# A nanobody at the surface of a DinB-like protein

The starting design was a nanobody (VHH) directed at a bacterial DinB-like domain-containing protein.

Target: MSERQAFLSAWERETATTLKVLRAYPGAKEAMKPHDTCRSAKELAWTFAVEGVAGAAAVQGEFKFPPPNMPKMPENWQGTLGEVERAFKKMADEVRKVDDRQLSTTIKFYTAPKQLGDVRRQDFLWLMLNDMIHHRGQFSVYLRMAGGKVPSIYGPSKDEP

Starting design: QVKLQQSGGGLVQPGGSLRLSCAASESISAAIDVGWYRQAPGNQRELVATIEMFFFPRYADSVKGRFTISRDNAKNTVYLQMNNLEPGDTAVYYCNLEMMFMFSGREAYWGQGTQVTVSS

A model of the two together, with the target as the first chain:
Amino acid sequence: MSERQAFLSAWERETATTLKVLRAYPGAKEAMKPHDTCRSAKELAWTFAVEGVAGAAAVQGEFKFPPPNMPKMPENWQGTLGEVERAFKKMADEVRKVDDRQLSTTIKFYTAPKQLGDVRRQDFLWLMLNDMIHHRGQFSVYLRMAGGKVPSIYGPSKDEP
Amino acid sequence: QVKLQQSGGGLVQPGGSLRLSCAASESISAAIDVGWYRQAPGNQRELVATIEMFFFPRYADSVKGRFTISRDNAKNTVYLQMNNLEPGDTAVYYCNLEMMFMFSGREAYWGQGTQVTVSS
Repeated sequence: MSERQAFLSAWERETATTLKVLRAYPGAKEAMKPHDTCRSAKELAWTFAVEGVAGAAAVQGEFKFPPPNMPKMPENWQGTLGEVERAFKKMADEVRKVDDRQLSTTIKFYTAPKQLGDVRRQDFLWLMLNDMIHHRGQFSVYLRMAGGKVPSIYGPSKDEP
Repeated sequence: QVKLQQSGGGLVQPGGSLRLSCAASESISAAIDVGWYRQAPGNQRELVATIEMFFFPRYADSVKGRFTISRDNAKNTVYLQMNNLEPGDTAVYYCNLEMMFMFSGREAYWGQGTQVTVSS
């Protein structure tokens, strides 16, 4: 299995899981925050769309950070879910169009404060996947606080034994 | 290490205006989120304004229409324009940046704080 194929398999599996968690969230509580300094549930969910858009741009090789032409965050929960679904699919579709040689070419990205380095497009894609999994973990806490049931992610949860 | 230097606070009468500045020691192009928070004595720090995911300004309900956040990537600076100030706006204001780095992921940086006092 090539690195591209391994990434695509992981991306499709993990985004399906993320959508499962997002769809379990009660949309009436889109504005809920665990603390005044935290993002709302809708704002945290929006990070998934940004991750997909940024990754798709990196695959295309015209990546600029921040991503150009990022759509506006929708006014409501259902619109936000729709944009997340579109961004996740767009990322997968772009990865299908390229090969491992194209993903081995580099973009410039920060590796530390004041340190702009050459980063493979494939490495940036792994960063977006890792960032998505991290945010999904945070969102599962929001879901539990909002009175929703946390789905099984990597095995049984308290809510899905 | 990213350092944030704040300026522009002070004492102002109700209805007055102030502009807060937050200058970063390096490029803020990788700052996914930038924001302003405030803390009055005895209270928790609360969100005032952010530019989230690079582009999307968001404001606390208490400041909507009166405050404007902006970022100038060329000057590595974040601003908060505060108009029609009220005594309830009295607080220490903190700027915040959330930076994305390839190997450490997301890192948050805070300014030193700037006192804003609106006399009543």

Residues are numbered sequentially along each chain, not by an antibody scheme. All structures and outcomes were computed, by comparing predicted interfaces, and none was measured.

The binder's CDR3 lay along the target's F109–P113 stretch and reached helical residues from D123 to D131, while CDR1 met target Y110, P113 and K114. CDR2 covered target T47, V50 and the loop bearing F65, P66 and M70. Salt bridges joined binder D33, R58 and R106 to target R39, E43 and D131, respectively. The starting design served as the first lead.

## Step 1: E52N+M102H

In CDR2, E52 sat near the like-charged target E43. In CDR3, M102 nestled among target F109, T111, V119, D123, F124 and L127, its backbone hydrogen-bonded to that of Y110. When both substitutions were introduced, predicted binding declined sharply relative to the current lead. No reliable pose emerged. A polar ring may suit the largely hydrophobic site at 102 poorly, although E52N could also have been responsible.

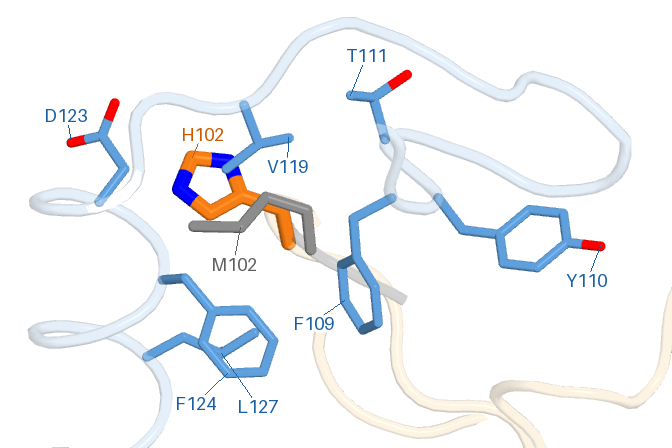
M102H beside target F109, Y110, V119 and L127, with the old side chain gray, the new one orange and target residues blue. These views use one predicted model apiece and draw its polar contacts as dashes; the text follows the consensus of the predictions, so the two can differ.

## Step 2: F54M+F101V+F103Q

Binder F54 in CDR2 rested against target F65 and P66. In CDR3, F101 lay along target Y110–P113 and F103 touched T111. These substitutions undermined the modelled interaction, and the binder could not be placed with confidence. Losing the rings together probably removed too much flat, nonpolar surface.

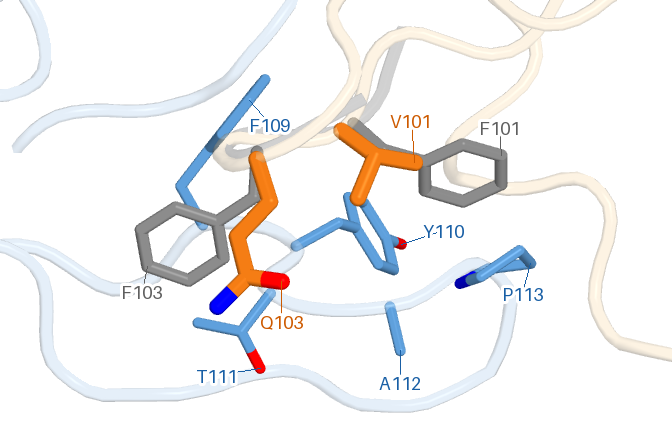
F101V and F103Q near the target's F109–P113 stretch.

## Step 3: E98D+F101T

Binder E98 in CDR3 only grazed target R39, whereas F101 covered Y110–P113. Computationally, the variant bound less favorably than the current lead, with no dependable pose. Since E98 made so little contact, exchanging a broad ring for a small polar threonine was the likelier cause.

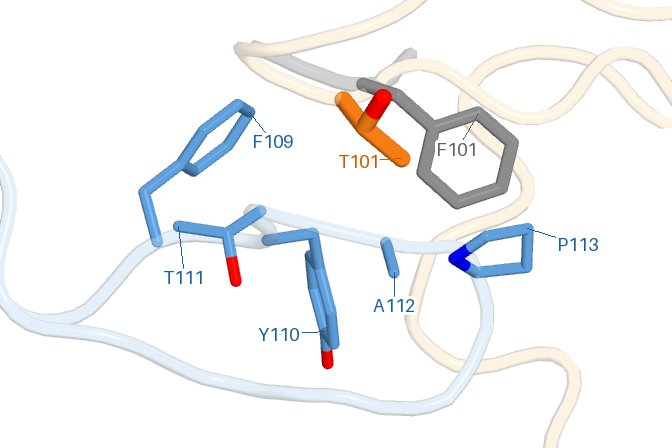
F101T against target Y110, T111, A112 and P113.

## Step 4: F54I+F101I

Isoleucine replaced the binder rings facing target F65 and P66 and target Y110–P113. The pair compromised predicted affinity and left the pose uncertain. Isoleucine is thoroughly hydrophobic, so at least one of these sites appeared to need the shape or reach of a ring.

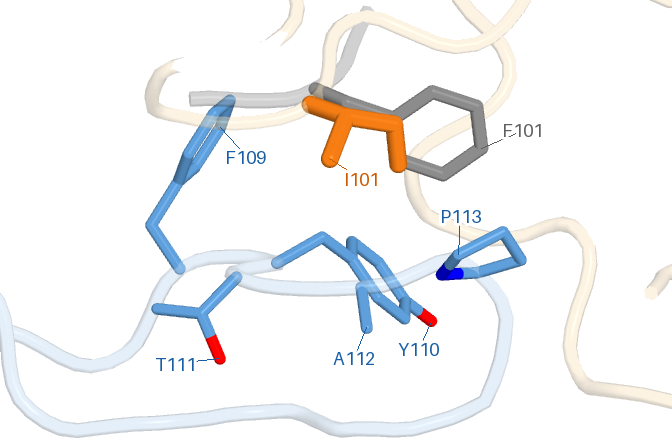
F101I alongside target F109 through P113.

## Step 5: E26D+S27L+F56L

In CDR1, E26 contacted target P113 and K114, hydrogen-bonding to the latter's backbone, and S27 hydrogen-bonded to target Y110. F56 in CDR2 brushed target M73. Where these substitutions were made, computed affinity was essentially preserved, and the lead stayed unchanged. Binder D26 kept the glutamate's contacts, L27 gave up the hydrogen bond, and L56 met target K72. The serine's bond was either dispensable or compensated.

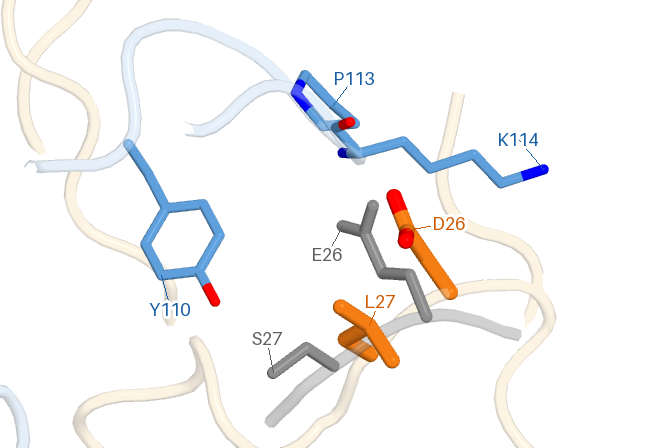
E26D and S27L near target Y110, P113 and K114.

## Step 6: F56I+F101Y+M102Y+R106P

Binder F56 skimmed target M73, F101 lined Y110–P113, M102 filled the site around V119 and L127, and R106 in CDR3 paired with D131. Checked in silico, the combination looked like a downgrade. No convincing pose was found. Crowding at 102 and a proline constraining the loop were both plausible causes.

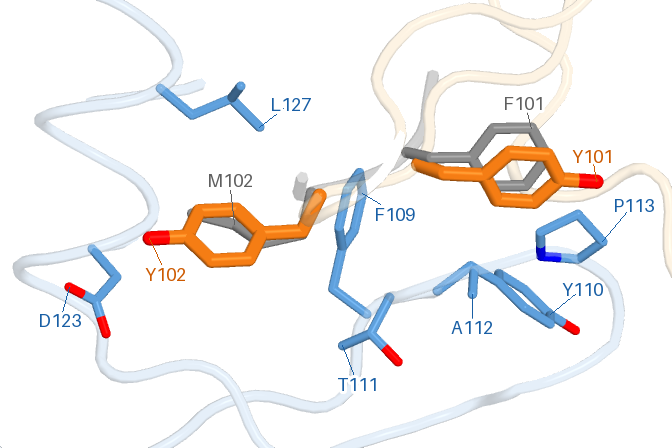
M102Y and F101Y with target F109–P113, D123 and L127.

## Step 7: E26Q+S29G+F103G

Binder E26 lay against target P113 and K114, S29 in CDR1 lightly met F65, P66 and Y110, and F103 touched T111. With these substitutions in the current lead, predicted binding held about steady, and they were not retained. Binder Q26 kept the bond to the target K114 backbone, suggesting that charge was unnecessary there. The glycines made only faint contact, while binder F56 gained target V50. The ring at 103 seemed expendable in this setting.

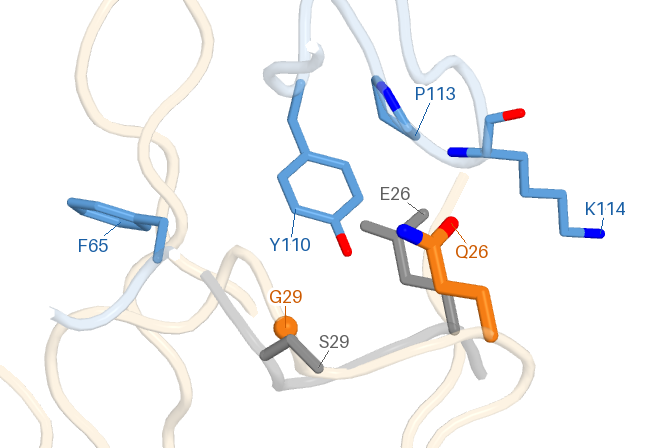
E26Q and S29G beside target F65, Y110, P113 and K114.

## Step 8: D33E+F54L+F103L

Binder D33 in CDR1 formed a salt bridge with target R39, F54 leaned on F65 and P66, and F103 on T111. The substitutions weakened the modelled interaction, and no trustworthy pose resulted. As position 103 had tolerated glycine, suspicion fell on the longer acid at 33 or the lost ring at 54.

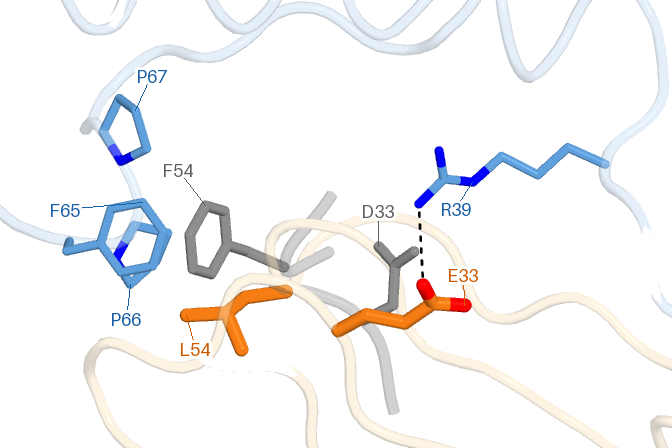
F54L and D33E with target R39, F65, P66 and P67.

## Step 9: S29T+D33Y+E52Y+R106H

Binder S29 grazed target F65, P66 and Y110, and E52 lay near E43. Binder D33 and R106 bridged to target R39 and D131. In the calculation, this variant bound less well than the current lead, its position unresolved. Removing charged partners and adding bulky rings may have disrupted the polar side of the interface.

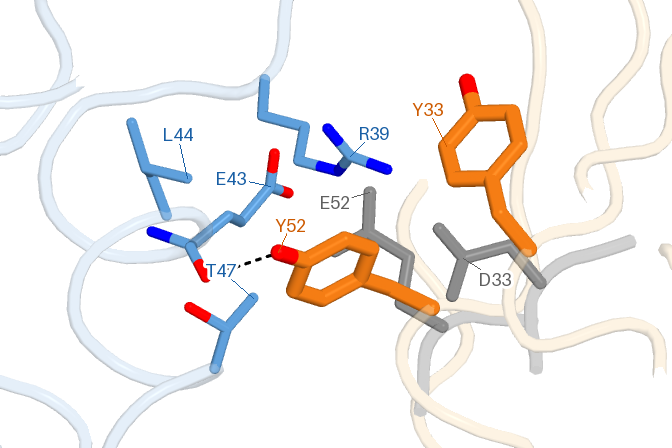
E52Y and D33Y near target R39, E43, L44 and T47.

## Step 10: S29L+M53L+M100L+M102A

Binder S29 had little contact, and M53 in CDR2 touched target T47 and V50. In CDR3, M100 met target F109, L127 and M128, and M102 occupied the site around V119. The set boosted predicted affinity and became the current lead.

Binder L29 now pressed against target Y110, L53 kept V50, and L100 kept F109 and L127. A102 retained target V119 and the backbone bond to Y110, while binder F103 gained D123 and R58 gained R39. Binder E26 traded its backbone bond to target K114 for a salt bridge, and S27 lost its bond to Y110. The backbone at 102 apparently mattered more than filling the site, though no single substitution could be credited.

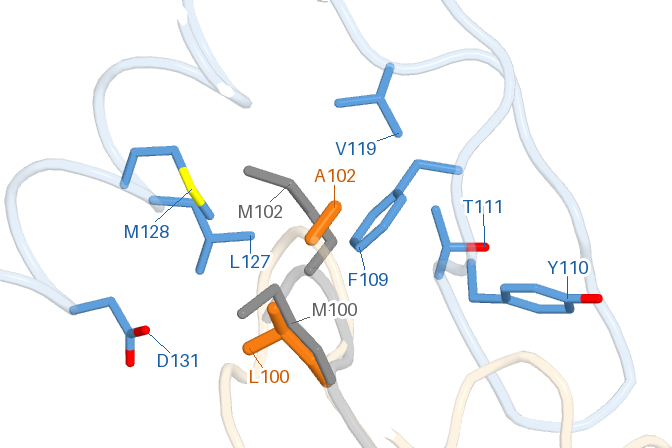
M102A and M100L among target F109, Y110, V119, L127 and M128.

## Step 11: A30N+S104R

Binder A30 in CDR1 touched target Y110, and S104 in CDR3 had no stable partner. Where both were replaced, computed affinity climbed, and the pair was carried forward. Binder N30 stayed against target Y110, R104 reached A112, and L53 gained W46. The hydrogen bonds of binder E26 and S27 returned, at the expense of the salt bridge to target K114. Wider coverage around the target's strand may explain the gain.

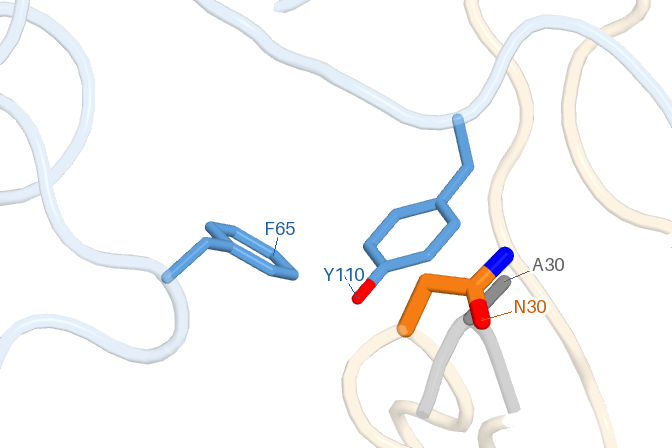
A30N next to target F65 and Y110.

## Step 12: F55Y+F103Y+R106H

Binder F55 in CDR2 contacted target M70, and F103 lay on T111, V119 and D123. Binder R106 paired with target D131 but sat near the like-charged R39. Tested in silico, the set looked like a wash and was not kept. Binder Y55 added a hydrogen bond to the target P67 backbone, Y103 added one to D123, and H106 held D131 through a hydrogen bond. These bonds may only have offset the lost salt bridge.

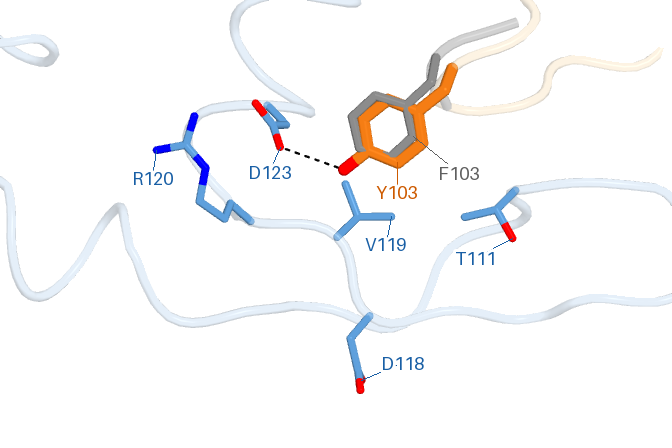
F103Y with target T111, V119, R120 and D123.

## Step 13: E52Q+F101V+A102E+R106Q

Binder E52 by now bridged to target R39, and R106 to D131, while F101 and A102 held the stretch around Y110. When these substitutions entered the current lead, predicted binding fell steeply. The binder adopted a different pose: V101 and E102 only skimmed the target around K64, and Q52 and Q106 moved to Y110. An acid facing a nonpolar site, together with the lost ring and ion pairs, probably made the earlier arrangement untenable.

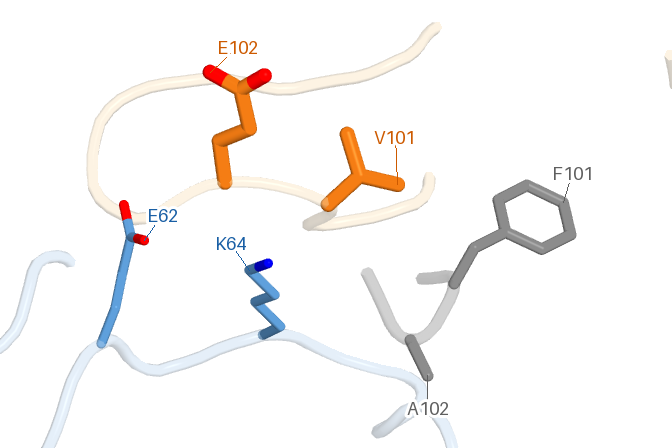
A102E and F101V near target E62 and K64, with the old binder laid onto the new pose.

## Step 14: P57T+F101Y+F103Y

Binder P57 in CDR2 made no lasting contact, F101 covered target Y110–P113, and F103 met T111, V119 and D123. These substitutions reinforced the modelled interaction and gave a new lead. Both tyrosines preserved the ring contacts, Y103 hydrogen-bonded to target D123, and binder E52 no longer sat close to target E43. T57 remained off the interface. F103Y had brought no net gain in step 12, so the contacts did not settle which change helped.

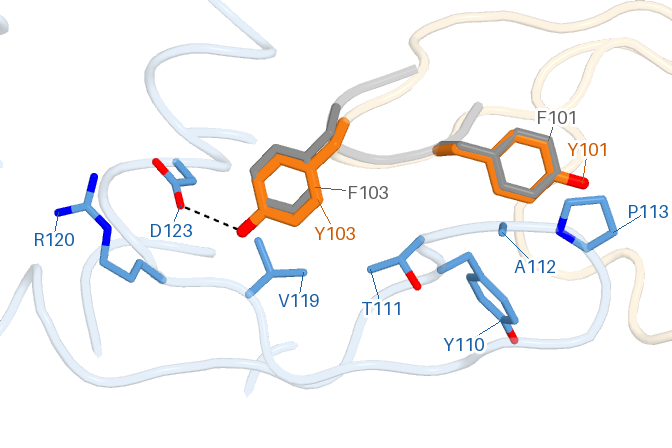
F101Y and F103Y against target Y110–P113, V119 and D123.

## Step 15: N30R+L53Q

Binder N30 touched target Y110, and L53 sat among R39, W46, T47 and V50. Computationally, the variant bound far less favorably than the current lead. Binder Q53 retained only target T47. R30 still met target Y110, but binder S27 and L29 lost hold of it. A polar amide probably suited the W46 and V50 surface poorly, and the long arginine may have displaced its neighbors.

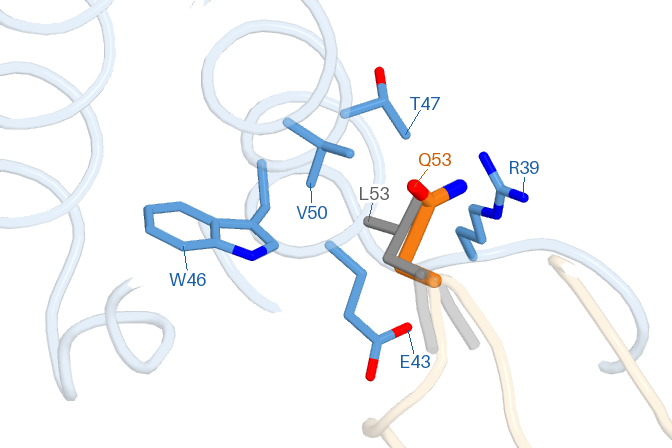
L53Q among target R39, E43, W46, T47 and V50.

## Step 16: N30W+R58A+Y103N

Binder N30 adjoined target Y110, and Y103 bonded to D123. R58 in CDR2 bridged to target E43 and hydrogen-bonded to the backbone of T37 and C38. The combination severely compromised predicted affinity, leaving no credible pose. Dismantling the arginine's network, crowding CDR1 and removing the ring at 103 could each have contributed.

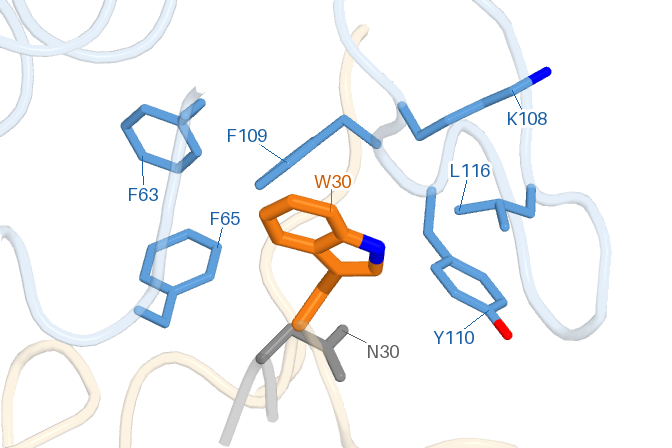
N30W near target F63, F65, F109 and Y110.

## The resulting design

The best design was the lead from step 14, carrying S29L+A30N+M53L+P57T+M100L+F101Y+M102A+F103Y+S104R. It was predicted to bind far better than the starting design, with a confidently modelled interface.

Final design: QVKLQQSGGGLVQPGGSLRLSCAASESILNAIDVGWYRQAPGNQRELVATIELFFFTRYADSVKGRFTISRDNAKNTVYLQMNNLEPGDTAVYYCNLEMLYAYRGREAYWGQGTQVTVSS

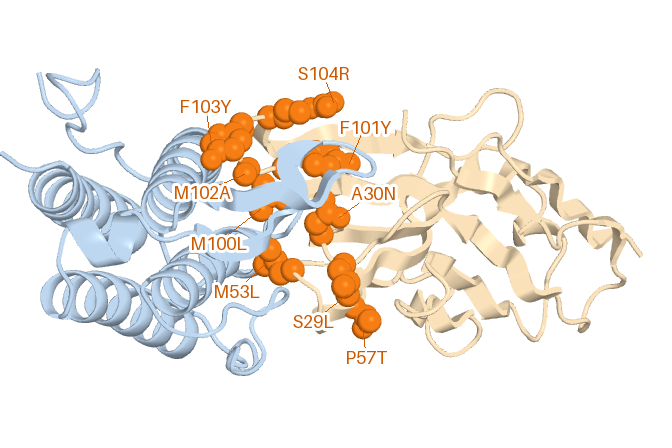
The whole final complex, with the target pale blue, the binder pale orange and side chains that differ from the start as orange spheres.

## What the target asks of a binder

Because substitutions always came in groups, these preferences are inferences. The predictions favored a CDR3 fitted along target F109–P113, with leucine at binder position 100, an aromatic ring at 101, and alanine at 102 keeping the backbone bond to Y110. Tyrosine at 103 could reach target D123, and arginine at 104 reached A112.

Elsewhere they favored leucine at binder 29 and a modest side chain at 30 beside target Y110, a hydrophobic residue at 53 against W46 and V50, and phenylalanine at 54 against F65 and P66. Binder D33 and E52 complemented target R39, and R58 complemented E43. Positions 26, 27 and 56 seemed more forgiving, and 106 accepted histidine in one setting.

The predictions argued against nonaromatic residues at binder 54 or 101, rings or an acid at 102, very large side chains at 30, a polar residue at 53, and disturbing the charges that face target R39 and E43.